Substitutions in a nanobody against a barstar family protein

The surface covered by this nanobody was a stretch of helices and loops on a barstar family protein from Cyanophyceae, with acidic side chains lying among nonpolar and basic ones. All structures and outcomes here were computed, with a model's judgment standing in for any assay.

Target sequence: MVSVEIELAKINDWESFHECFAIAMGFPKFYGKNMNAWEDCMLDISRPTTQGMTKVAVPQGEDLVLILSDASEFLEQHMEIFTALLNSTANVNRAKISIPGASKILLLLV

Starting nanobody: QVQLVESGGGLVQAGGSLRLSCAASGITFLLYARAWYRQDPGKQRALVARIAFRGMTDYDDSVKGRFTISRDNAKNTVHLQMNSLKPEDTAVYYCNAHPLGTTDEYWGQGTQVTVSS

Predicted starting complex, target first:
Amino acid sequence: MVSVEIELAKINDWESFHECFAIAMGFPKFYGKNMNAWEDCMLDISRPTTQGMTKVAVPQGEDLVLILSDASEFLEQHMEIFTALLNSTANVNRAKISIPGASKILLLLV
Amino acid sequence: QVQLVESGGGLVQAGGSLRLSCAASGITFLLYARAWYRQDPGKQRALVARIAFRGMTDYDDSVKGRFTISRDNAKNTVHLQMNSLKPEDTAVYYCNAHPLGTTDEYWGQGTQVTVSS
């Protein structure tokens, strides 16, 4: 299991959301800073870093844990962004749900 | 088993255009990321263009604005439209497919592109 910490307190708008994830996950320079692009990057997390879109790579058969700190405050202050994160996470997991051994995204709210 | 077949290569004069196609067979209902690589004599394969599972595209800096990758999911085909070709674009071009949720990669046999001055 691979874990990545996302400090939600550093996210104040859509620009900082995309910047925070691009840094934490190592999204490519051509990252389009929208949720379709976020999903494209997160769909491809099992590939080796030399071939994949993210510097964070998750071995086949293991999952990614996103540790979301300060989640209660973030929900209260940025409900729209939080809802989009949840929806896109669900979309990524649903695309892979029936693929044996495919890495999923788990959210740990702290 | 997934098999990839490239077509559309050939000889063209500088400033001309070619359209490469890569048909895939043995495809299941899984999503595939697709890409084009090139190989120069004595060198490693290098990424030229790629299109991700949901359509995000990426290009090598040397081809931006000249080449366009596109995908026809109904025909399981990926294309590379190559415009304003230069002699430096001469290489064997390979298509690549990567199934969602795996580390697998599939490669075509390659198609020669030759750009004369």

Positions are numbered sequentially along each chain, not by an antibody scheme. In the starting model, the binder's CDR2 lay over target D40, with CDR1 and CDR3 reaching toward target I99 and CDR3 also meeting target R47. Each candidate was made from, and compared with, the best design so far, called the parent sequence.

1. The first candidate combined R to V at position 50, A to I at 52, R to T at 54 and D to E at 58. Binder R50 and D58 had touched target F30, A52 had rested on target D40, and R54 had formed a salt bridge with target E39. The variant was predicted to bind far less strongly than the parent. It could not be placed reliably on the target, and no single substitution could be blamed.

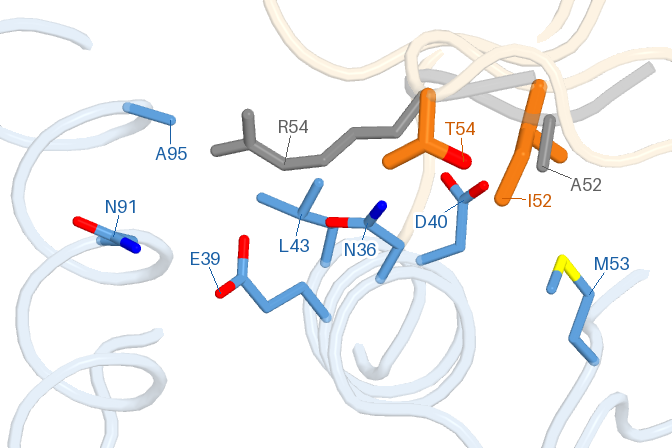
R to T at 54 and A to I at 52, overlaid on the parent's pose near target E39, D40 and M53, with old side chains gray, new ones orange and target residues blue. In every panel, a dashed line is a polar contact in that particular model; the text goes by what most predictions agree on, which may be fewer bonds.

2. E to T at position 105 replaced a CDR3 glutamate that paired with target R47. The substitution left predicted binding about unchanged, and the parent was kept. Threonine made no lasting contact, suggesting that the salt bridge had contributed little.

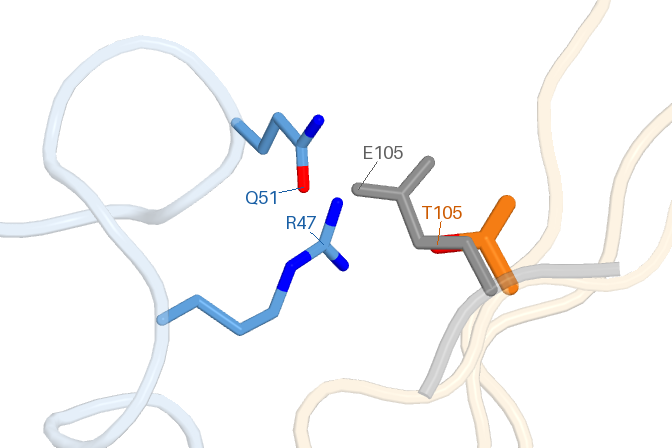
E to T at 105, with target R47 and Q51.

3. A to V at position 52 enlarged a side chain resting on target D40. It was judged likely to be neutral for binding and was not retained. Valine reached target M53 as well, but binder M56 lost its contact with that residue, so one contact may simply have replaced another.

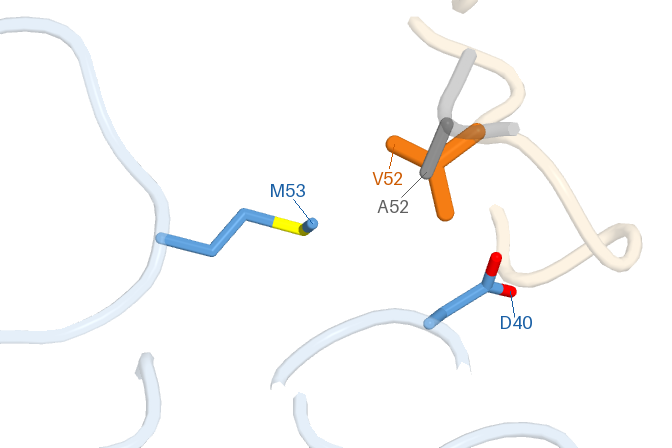
A to V at 52, with target D40 and M53.

4. E to I at position 105 exchanged the partner of target R47 for a nonpolar residue. Predicted affinity was roughly maintained, and the parent stood. Isoleucine, like threonine, found no steady partner, again implying a dispensable charge pair.

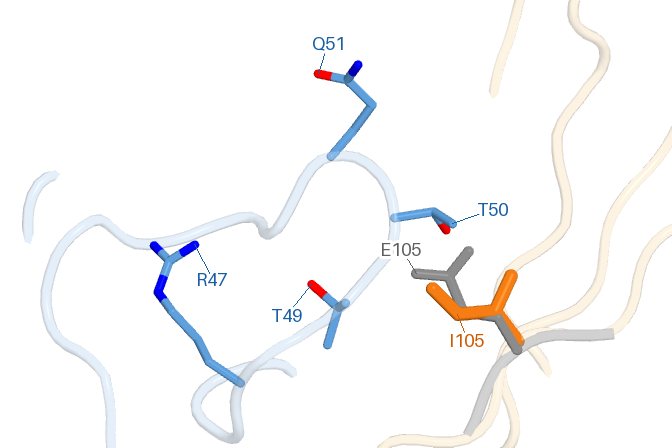
E to I at 105, with target R47, T49, T50 and Q51.

5. G to A at position 101 added a methyl group to a CDR3 residue that made a backbone hydrogen bond with target Q60. Binding was expected to increase, and this candidate became the parent sequence. Alanine kept the bond and packed against target K96, I99 and A102. The added nonpolar contact probably helped, and alanine may also have stiffened the loop.

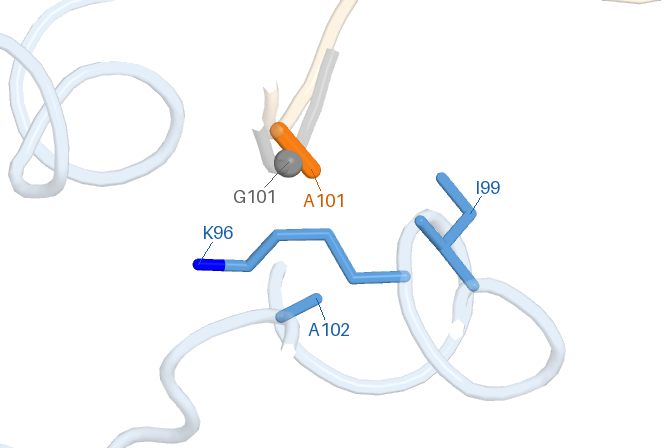
G to A at 101, with target K96, I99 and A102.

6. D to W at position 58 put a large aromatic ring where aspartate had touched target F30. The variant appeared in the model to bind less strongly and was set aside. Tryptophan still met F30, but binder R50 left that residue and lay close to target R47, while binder A101 lost target K96. Repulsion between the two arginines may have contributed.

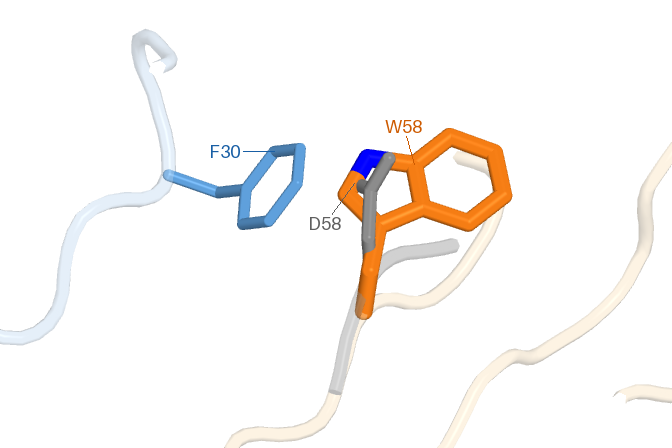
D to W at 58, with target F30.

7. F to L at position 53 trimmed a CDR2 side chain that lay against target L43 and D44. The substitution greatly strengthened predicted binding and was carried forward. Leucine kept the L43 contact and the backbone hydrogen bond to target D40, while binder Y32 now packed against both residues and hydrogen-bonded to the D40 backbone. Some contacts made by binder R50, A52 and R54 disappeared. The smaller side chain plausibly made room for Y32 to join the interface.

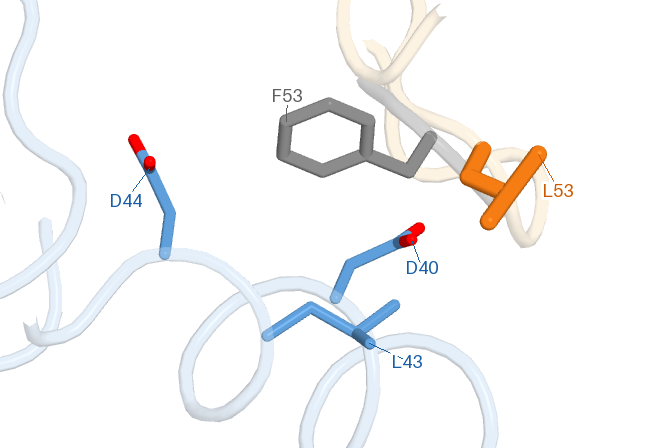
F to L at 53, with target D40, L43 and D44.

8. R to Y at position 54 replaced an arginine that hydrogen-bonded to target N36 and formed a salt bridge with target E39. It was judged likely to be detrimental to binding, so arginine stayed. Tyrosine packed against target N36, E39, D40 and L43 but made neither side-chain bond. On this acidic patch, extra packing apparently could not replace a positive charge.

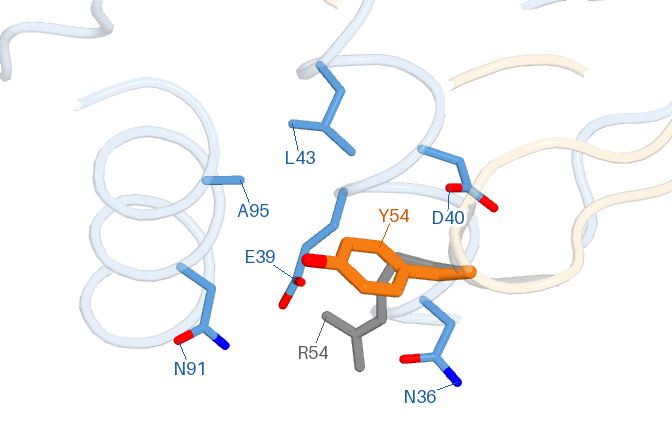
R to Y at 54, with target N36, E39, D40 and L43.

9. This candidate joined Y to E at position 32, R to E at 50, A to S at 52 and R to M at 54. Binder Y32 had covered target D40, L43, D44 and M53; R50 had touched M53, A52 had touched D40, and R54 had paired with target E39. Predicted affinity worsened sharply, and the set was discarded. No dependable pose emerged. Adding acids and removing arginines near an acidic surface probably hurt, although the individual effects were not separated.

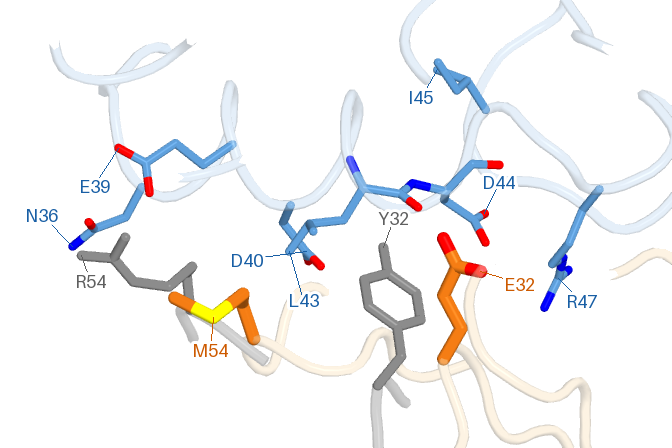
R to M at 54 and Y to E at 32, with target E39, D40, L43 and D44.

10. Y to F at position 32 removed the hydroxyl from a CDR1 residue that hydrogen-bonded to the backbone of target D40. Binding was expected to stay level, and the parent was unchanged. Phenylalanine still covered target D40, L43, D44 and M53, though that bond was lost, as was one between binder H98 and target R47. The ring seemed to matter more than its hydroxyl.

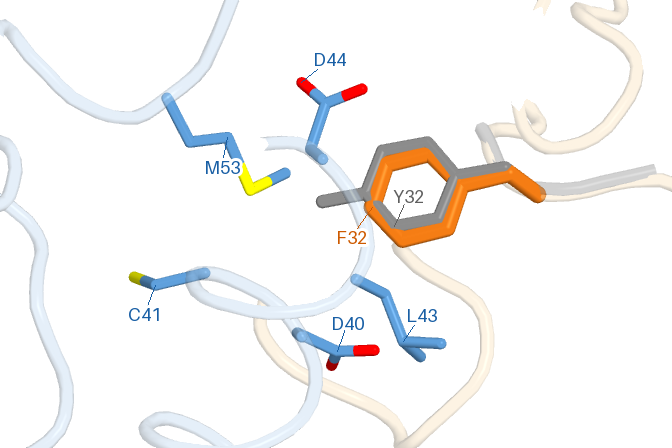
Y to F at 32, with target D40, L43, D44 and M53.

11. A to D at position 52 introduced a carboxylate where alanine had rested on target D40. The variant was predicted to bind far less strongly and was dropped. The model could not settle on a pose. Since valine had been tolerated here, repulsion from D40 and burial of a charge were likelier causes than size.

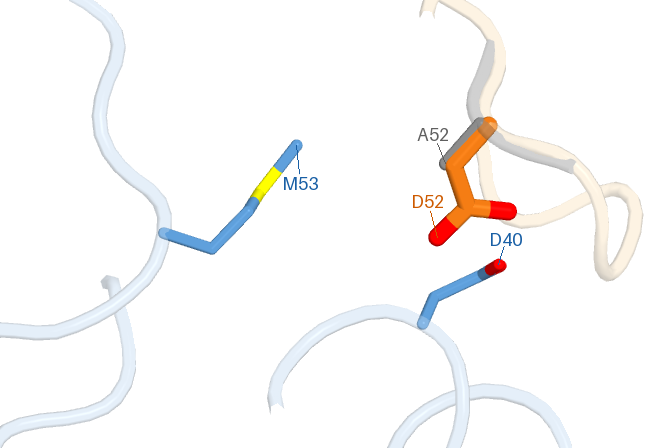
A to D at 52, overlaid on the parent's pose, with target D40 and M53.

12. Y to M at position 32 came with A to P at 52, R to Y at 54 and P to G at 99. The first three original residues had all touched target D40, and binder P99 had made a backbone hydrogen bond with target R47. Together the substitutions greatly weakened predicted binding, and none was kept. The pose was uncertain. Tyrosine at 54 had been unfavorable alone, but the other changes may have deepened the loss.

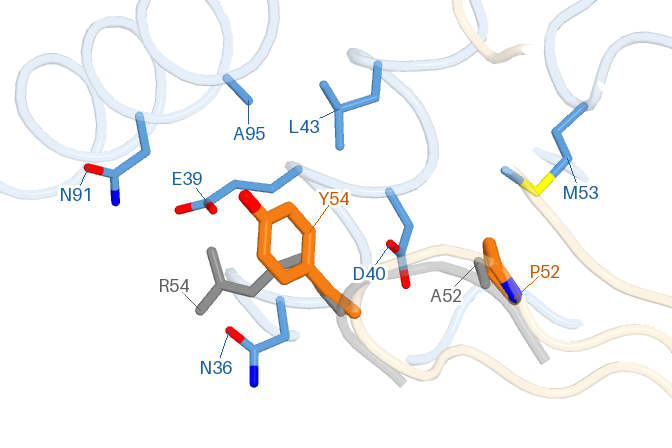
R to Y at 54 and A to P at 52, with target N36, E39, D40 and M53.

13. Y to F at position 32 was combined with M to L at 56, D to E at 58 and T to A at 102. Binder Y32 had lain over target D40 and its neighbors, and M56 against target F30, Y31, A37, D40, C41 and M53. Binder D58 had touched F30, and T102 had made a backbone hydrogen bond with target R47. The set was judged likely to benefit binding and gave the new parent sequence. Binder F32 and E58 preserved the earlier packing, and L56 kept all but C41. Binder A102 only grazed R47, and binder P99 lost its bond to that residue. These contacts did not explain the gain, which could not be assigned to one substitution.

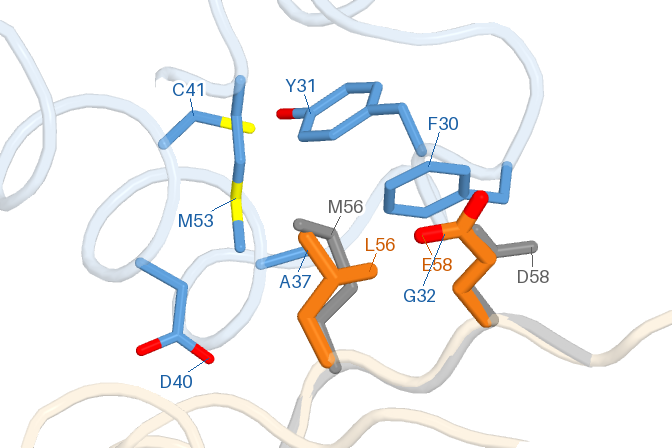
M to L at 56 and D to E at 58, with target F30, Y31, A37, D40 and M53.

14. R to D at position 54 reversed the charge of the residue paired with target E39. Predicted affinity fell steeply, and arginine was retained. No reliable complex was obtained, as might be expected from placing a carboxylate beside target E39 and D40.

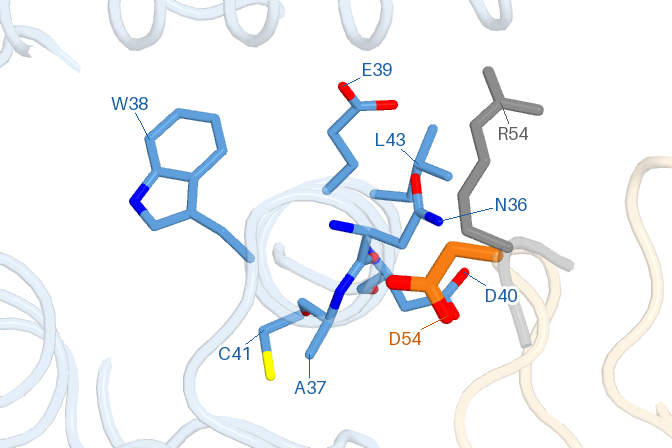
R to D at 54, overlaid on the parent's pose, with target N36, E39 and D40.

15. This candidate carried R to Y at position 54, G to R at 55, L to Y at 56 and A to Y at 101. Binder residues 54 to 56 had each made a backbone hydrogen bond with target D40, and A101 had touched target I99. Binding was expected to decrease greatly, so the parent remained. The variant had no trustworthy pose. Crowding around D40 and loss of the salt bridge were possible causes, but could not be told apart.

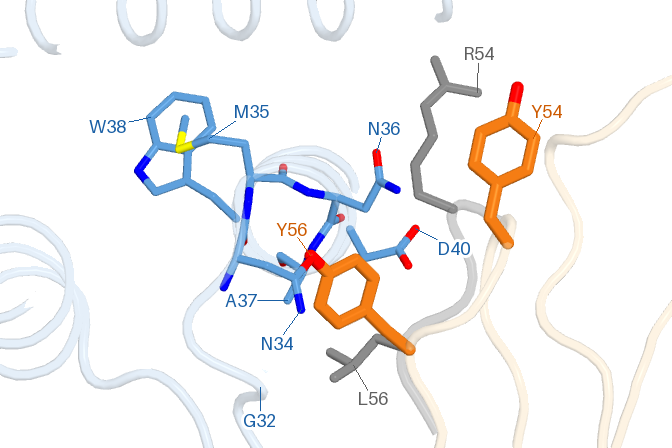
L to Y at 56 and R to Y at 54, overlaid on the parent's pose, with target N36, A37 and D40.

16. R to K at position 54 offered a different basic side chain in place of the arginine paired with target E39. The variant was predicted to bind about as strongly as the parent, which was kept. Lysine preserved the salt bridge and the contacts with target N36 and D40. Taken with the tyrosine and aspartate results, this pointed to positive charge as the useful feature.

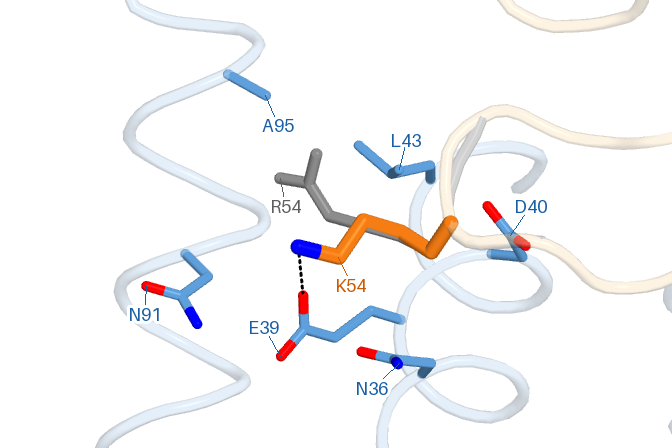
R to K at 54, with target N36, E39 and D40.

The best design overall was candidate 13, which carried F32, L53, L56, E58, A101 and A102. It had a confidently modelled interface and was predicted to bind far more strongly than the starting nanobody.

Final nanobody: QVQLVESGGGLVQAGGSLRLSCAASGITFLLFARAWYRQDPGKQRALVARIALRGLTEYDDSVKGRFTISRDNAKNTVHLQMNSLKPEDTAVYYCNAHPLAATDEYWGQGTQVTVSS

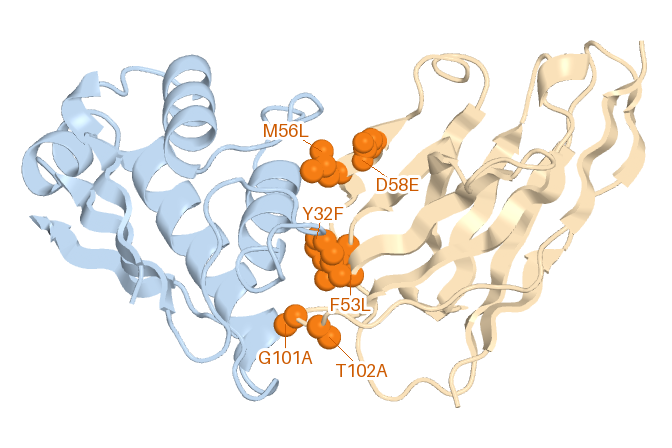
The final complex, with the target pale blue, the binder pale orange and side chains that differ from the start as orange spheres.

The predictions favored a binder built around target D40, held by backbone hydrogen bonds from binder positions 53 to 56. They favored a small nonpolar residue at 52, leucine over phenylalanine at 53, and arginine or lysine at 54 to meet target E39. Either tyrosine or phenylalanine served at 32, and methionine or leucine at 56 covered the patch around target F30 and A37. In CDR3, binder L100 lay against target L43, A95, K96 and I99, and alanine was preferred to glycine at 101, while the salt bridge from 105 appeared optional. The changes to avoid were an acid at 52 or 54, tyrosine at 54 and tryptophan at 58.